The target is a bacterial four-helix bundle protein, or possibly one domain of it: MARDYTKIKAWQLADELALLVYKATKEFPKSEIWGLTSQMRRAAVSVPANIVEGSARRNSREYLQFLYIAMSSLAELSYYIKFTNELGYLDTNRYEELWGKIQEGLRTLQGLISYIEKSGV

The starting design is a 94-residue minibinder: MSVEELREKLKKALNSGYLKAEITYGGKTYEVLIPARKYVGEPHPDVQVASEIIRQAFAKMVERGTPDPKKFDFDEFLRAVEEALKKIKPKAKQ

A model of the two together, with the target as the first chain:
């Protein structure tokens, strides 16, 4: 039976984070369209996309591999958010909102990984 | 180190062809080789090099053993990435 990824909490948080990144990057300088804007959006979308891809796998080891790719993308995004905040592209409220959502996403993704390790190892 | 100082160091190092970074996380050290030519002329080479370090480090962590999901910490990991960037060196040609 295929999993319904829309019920996966880690995916829900990752999807919300991706939308927040798109909103935040709309305010970036136009000179960044093919630089930081596109790079941050790529990383942001990669998180939920890899959760979906992994959830479609029957093999728990394959599922875990995709979840670690999602975690890597979330780490990349977290670096971009710190970097663009240091450049002054994010105001304090936006930075704190994004960082908080990233931490919540990480904790939820860690919980999913732990669950699958217990059930499929 | 400021963003500007790191950027200047990287601009000089990017002319070497390859960069070597070592990231230490969770008590283990991972060597990363970055094709520096890919990033010559980029407005934010520090960001692109950091992204490459992150991707390669995660791939190596998965290859050598899954990190403990309960202990992975982005603040600690990003500090490790920043330390790797500060110590990044051109790889000598062989």
């Amino acid at each position: 039976m295929a999993r319904d990824y829309t019920k996966i909490k880690a995916w829900q948080l990752a999807d919300e984070l991706a939308l927040l990144v798109y909103k935040a990057t709309k305010e970036f300088p136009k000179s960044e369209i093919w630089g930081l804007t596109s790079q941050m959006r790529r990383a942001a979308v990669s998180v939920p996309a890899n959760i979906v891809e992994g959830s479609a796998r029957r093999n728990s080891r394959e599922y875990l591999q995709f979840l670690y790719i999602a975690m890597s993308s979330l780490a990349e995004l977290s670096y971009y958010i710190k970097f663009t905040n240091e450049l002054g592209y994010l105001d304090t409220n936006r930075y704190e909102e994004l960082w908080g959502k990233i931490q919540e996403g990480l904790r939820t993704l860690q919980g999913l990984i732990s669950y699958i390790e217990k059930s499929g190892v | 180190m400021s963003v500007e100082e790191l950027r200047e160091k990287l601009k000089k190092a990017l002319n070497s062809g390859y960069l070597k970074a070592e990231i230490t996380y969770g008590g283990k050290t991972y060597e990363v080789l970055i094709p520096a030519r890919k990033y010559v002329g980029e407005p934010h080479p520090d960001v692109q090099v950091a992204s490459e370090i992150i991707r390669q480090a995660f791939a190596k962590m998965v290859e050598r053993g899954t990190p403990d999901p309960k202990k992975f910490d982005f603040d600690e990991f990003l500090r490790a990435v920043e330390e790797a960037l500060k110590k990044i060196k051109p790889k000598a040609k062989q």

The site runs along the target's helices and mixes aromatic side chains (Y68, Y79, Y80, F83) with small ones (S72, A75, S78) and charged ones (E32, E76, K82). The binder meets it mainly with helices 2 and 3 and the neighboring loops. All structures and outcomes here are computed predictions, not measurements. Each mutant is built on the best design so far, the baseline, and compared with it.

L78W replaces a helix 3 leucine that rests against the target's S78, Y79, K82 and W99. The edit appears to impair predicted binding. The tryptophan keeps Y79 and K82 but loses S78 and W99, perhaps because its broad ring cannot settle where leucine does.

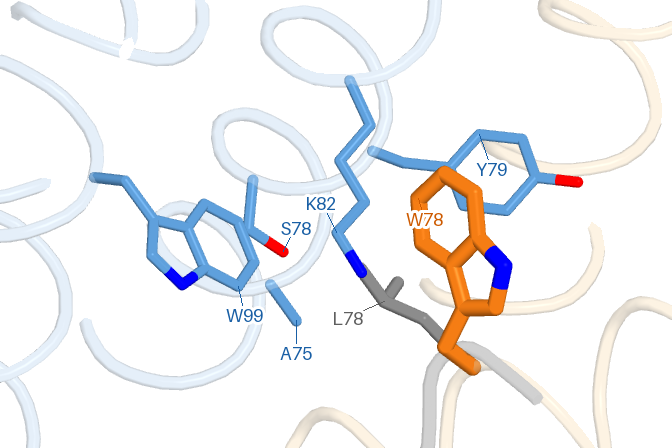
L78W, with the old side chain in gray, the new one in orange, and target residues including S78, Y79, K82 and W99 in blue. The close-ups each come from a single predicted structure, whose polar contacts are dashed; a bond that most other predictions lack is treated as absent in the text.

F58M/F72W changes two phenylalanines: F58 in helix 2 covers target M71, S72 and A75, while the loop residue F72 hydrogen-bonds through its backbone to target Q110. The modelled interaction suffers badly. No reliable bound structure emerges, so there are no contacts to show which edit is responsible.

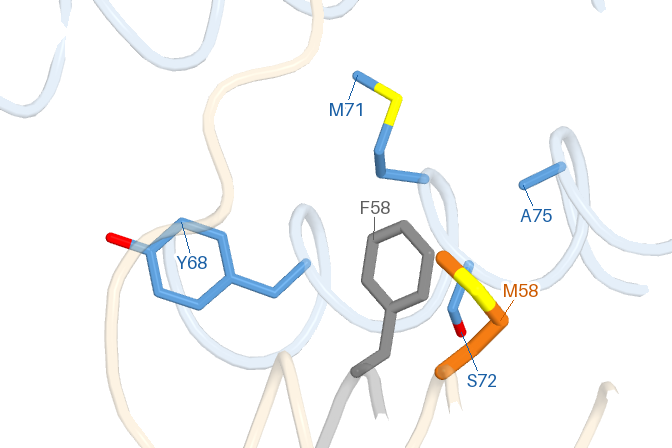
F58M beside target Y68, M71, S72 and A75.

In I54Y/P69T, the helix 2 isoleucine starts out against target A75 and E76, and the loop proline touches target I113 and makes a backbone hydrogen bond with Q110. With these edits, the binder is predicted to rank far below the baseline. Its placement becomes uncertain. Tyrosine may be too bulky so close to the target helix, though neither edit is tested alone.

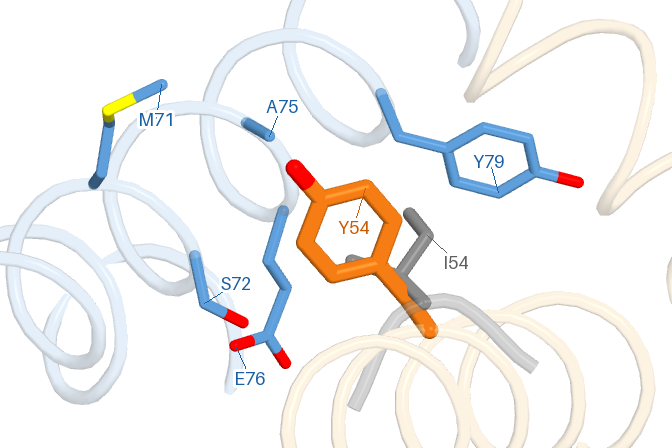
I54Y with target S72, A75, E76 and Y79.

I54H/F74V alters the same isoleucine along with F74 in helix 3, which lies among the target's L74, A75, S78, I102 and L106. For this mutant, the computed association is strongly disfavored. There is no dependable complex to inspect, but a polar ring and a much shorter side chain could both erode hydrophobic packing.

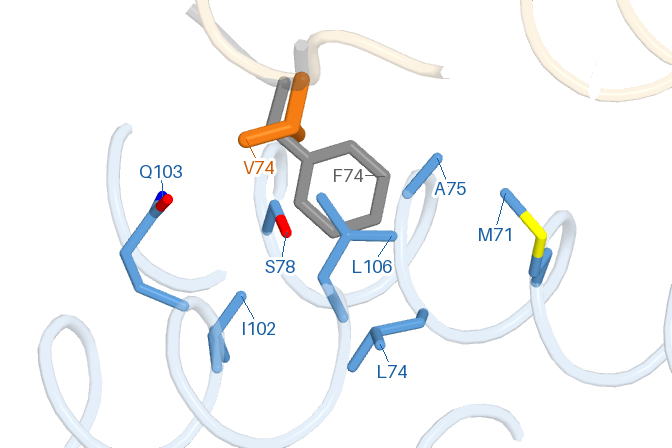
F74V among target L74, A75, S78, I102 and L106.

P69E changes only the proline that meets target Q110 and I113. Predicted binding is essentially unaffected, and the baseline stands. The glutamate finds no lasting partner, which suggests that the proline's contacts are dispensable.

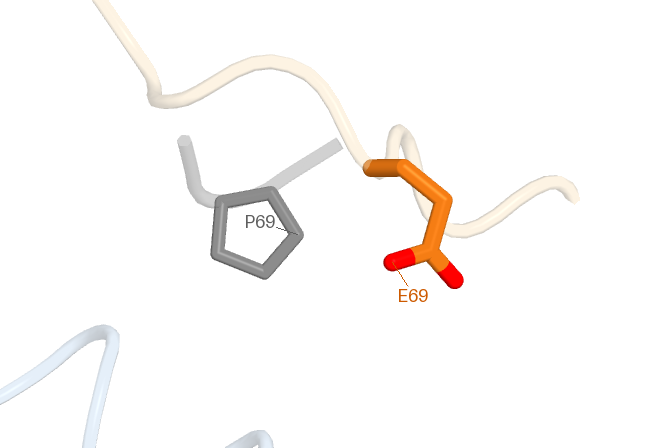
P69E, with the old binder overlaid on the new pose and no target residue near enough to draw.

F74L puts leucine in place of the ring that contacts target L74, A75, S78, I102 and L106. It appears to improve predicted binding, and this mutant becomes the baseline. The leucine keeps A75, S78 and L106 and exchanges the others for W99. Nearby, binder F58 shifts from target A75 to Y68, and binder F72 picks up A75. A smaller, still hydrophobic side chain may let the surrounding residues seat more comfortably.

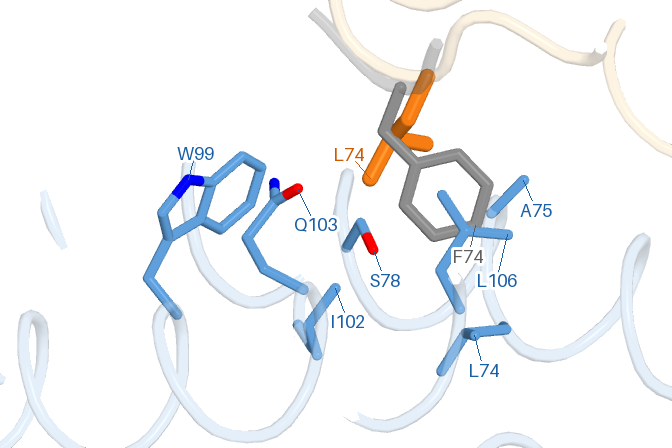
F74L among target A75, S78, W99 and L106.

L78Y replaces the binder leucine that now touches target S78 and Y79. The predicted interaction with this variant suffers. Tyrosine contacts target Y79 and K82 and hydrogen-bonds to E86, and binder D75 gains a salt bridge to K82. Like tryptophan, however, it loses S78, so the new polar contacts probably fail to make up for a poorer fit.

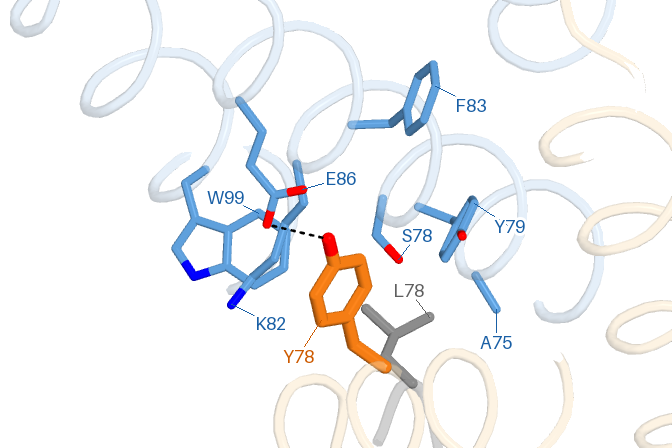
L78Y near target S78, Y79, K82 and E86.

R55I/L74F removes a helix 2 arginine paired with target E76, and restores phenylalanine where leucine meets target A75, S78, W99 and L106. The binder likely ranks below the baseline in computed binding. I55 only grazes target S72 and E76, while F74 resumes its earlier contacts. The lost salt bridge may matter, but undoing F74L could explain the drop by itself.

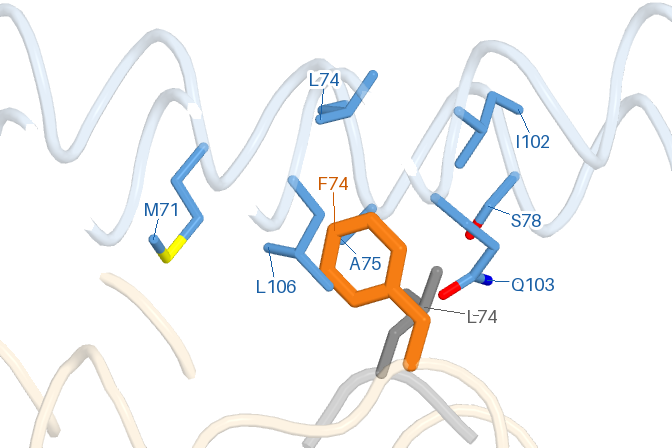
L74F among the target's L74, A75, S78, I102 and L106.

P69Y/K71S edits the loop before helix 3, where P69 now leans on target Y68 and K71 just brushes Q110. The predicted association is on par with the baseline, so neither edit is kept. The tyrosine reaches target Y68, M71 and I113, with a backbone hydrogen bond to Q110. Losses elsewhere, including binder F58's contact with Y68, may offset these additions.

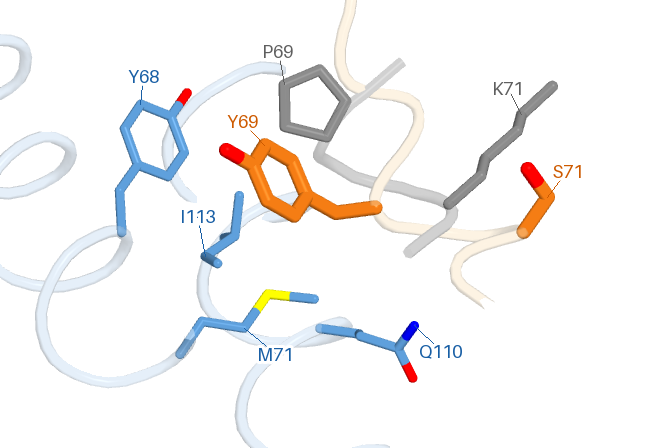
P69Y/K71S beside target Y68, M71, Q110 and I113.

A50Y enlarges a helix 2 alanine that sits against target Y79. Here, modelled binding suffers severely. The tyrosine still touches Y79 and finds no other partner, while binder I54 loses its own contact with that ring. The likely reading is that a space suited to a methyl group cannot take a ring without disturbing its neighbors.

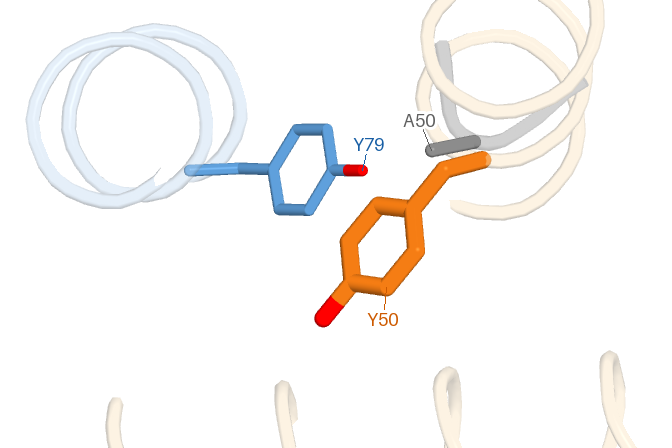
A50Y against target Y79.

K70N/F72H changes two loop residues whose backbones hydrogen-bond to target Q110. K70 also touches target I113 and forms a salt bridge with E117, while F72 lies on M71, A75 and L106. The pair appears to impair predicted binding greatly. N70 has no stable contact, and H72 retains only the backbone bond. Losing hydrophobic cover and a charge pair together is a plausible cause, though their shares cannot be separated.

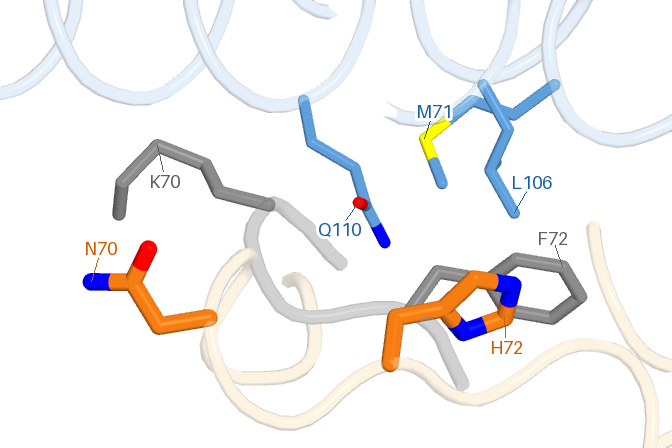
K70N/F72H near target M71, L106 and Q110, with the old binder overlaid on the new pose.

L78I swaps the leucine on target S78 and Y79 for its isomer. The computed interaction is about the same, and leucine stays. Isoleucine keeps only Y79, so losing S78 cannot by itself explain the tryptophan and tyrosine results. Their aromatic bulk is the likelier problem.

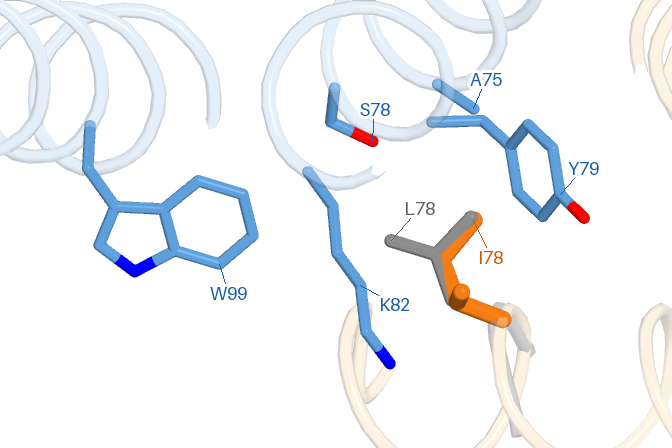
L78I with target S78, Y79 and K82.

F58P/D75S replaces the helix 2 ring lying across target Y68, M71 and S72, plus a helix 3 aspartate that skims W99 and Q103. With these edits, the binder is expected to rank below the baseline. Proline holds only S72, and serine hardly reaches W99. Proline offers less surface and can distort a helix, making it the more natural suspect, although it is not tested alone.

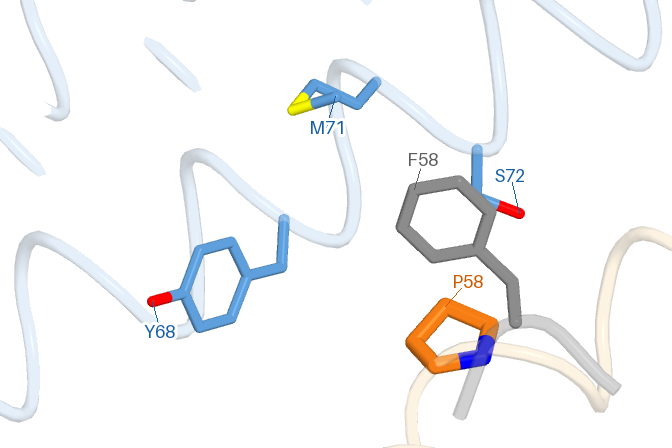
F58P beside target Y68, M71 and S72.

V47P changes a valine near the start of helix 2 that contacts target L36, Y80 and F83. For this mutant, the predicted association is favored, and it becomes the baseline. Proline nestles against target Y79, Y80 and F83, while binder Q48 gains a hydrogen bond to target Q39. A helix's first turn accommodates proline well, so it may steady the backbone while presenting its ring to the aromatic patch.

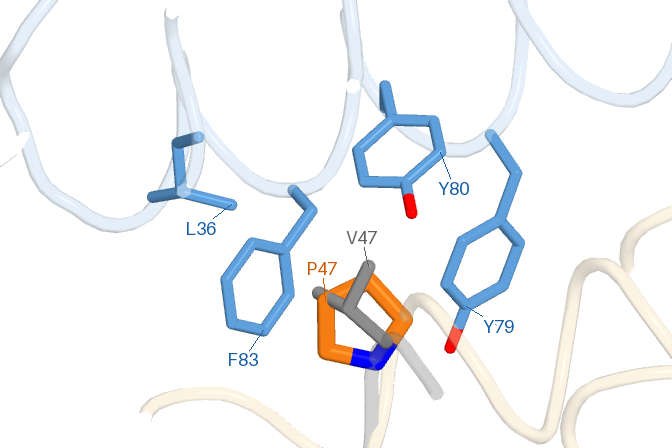
V47P among target L36, Y79, Y80 and F83.

H44F/R55K alters a loop histidine that hydrogen-bonds to target E32 and touches L36, along with the arginine paired with target E76. Modelled binding suffers. Phenylalanine makes no persistent contact, and lysine, despite its charge, only brushes S72 and E76. Both acidic target residues lose these polar partners, and either loss could account for the result.

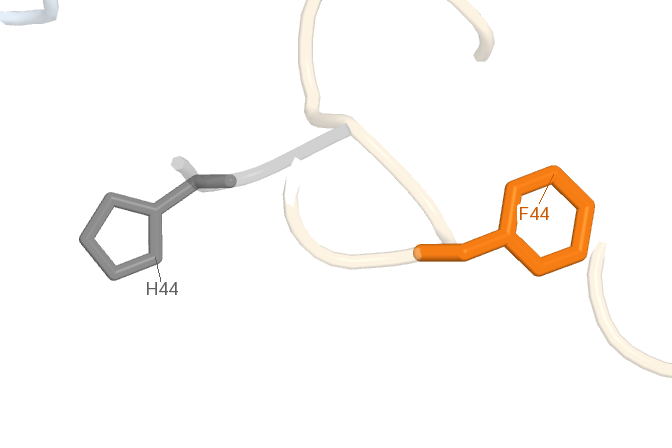
H44F, with the old binder superimposed on the new pose and no target residue within drawing range.

D46K/P67F changes a helix 2 aspartate resting on target F83 and a loop proline with no regular target contact. The pair appears to improve predicted binding, and both edits are kept. K46 still touches F83, and F67 now lies against target Y68 and M71. The added hydrophobic packing is an appealing explanation, but the charge reversal may also contribute.

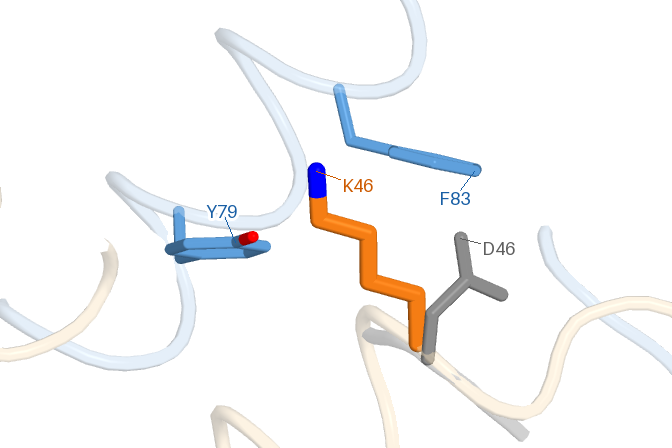
D46K near target Y79 and F83.

The best design overall carries D46K/V47P/P67F/F74L and ranks far above the start in predicted binding, with a confidently modelled interface: MSVEELREKLKKALNSGYLKAEITYGGKTYEVLIPARKYVGEPHPKPQVASEIIRQAFAKMVERGTFDPKKFDLDEFLRAVEEALKKIKPKAKQ

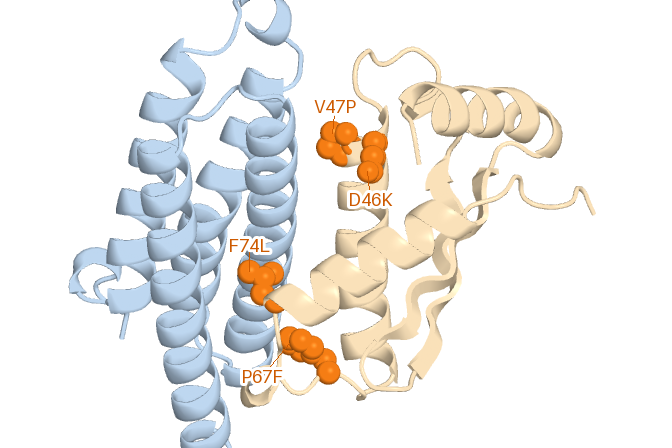
The whole final complex, with the target in pale blue, the binder in pale orange and the side chains that differ from the start as orange spheres.

Against this target, the predictions favor hydrophobic side chains sized to their surroundings. On binder helix 2, that means proline at 47 against target Y79, Y80 and F83, and a small residue at 50. On helix 3, leucine is preferred to phenylalanine at 74, and leucine or isoleucine suits 78. Aromatic bulk at binder positions 50 and 78 is best avoided.

The remaining preferences are less certain because they rest largely on paired edits. The predictions favor keeping binder I54 over target A75, with phenylalanines at 58, 72 and possibly 67 around target M71. They also favor keeping binder H44 and R55 as partners for target E32 and E76, and avoiding proline at 58, within helix 2. Lysine at binder position 46 fits the best design, while position 69 tolerates side chains as different as glutamate and tyrosine.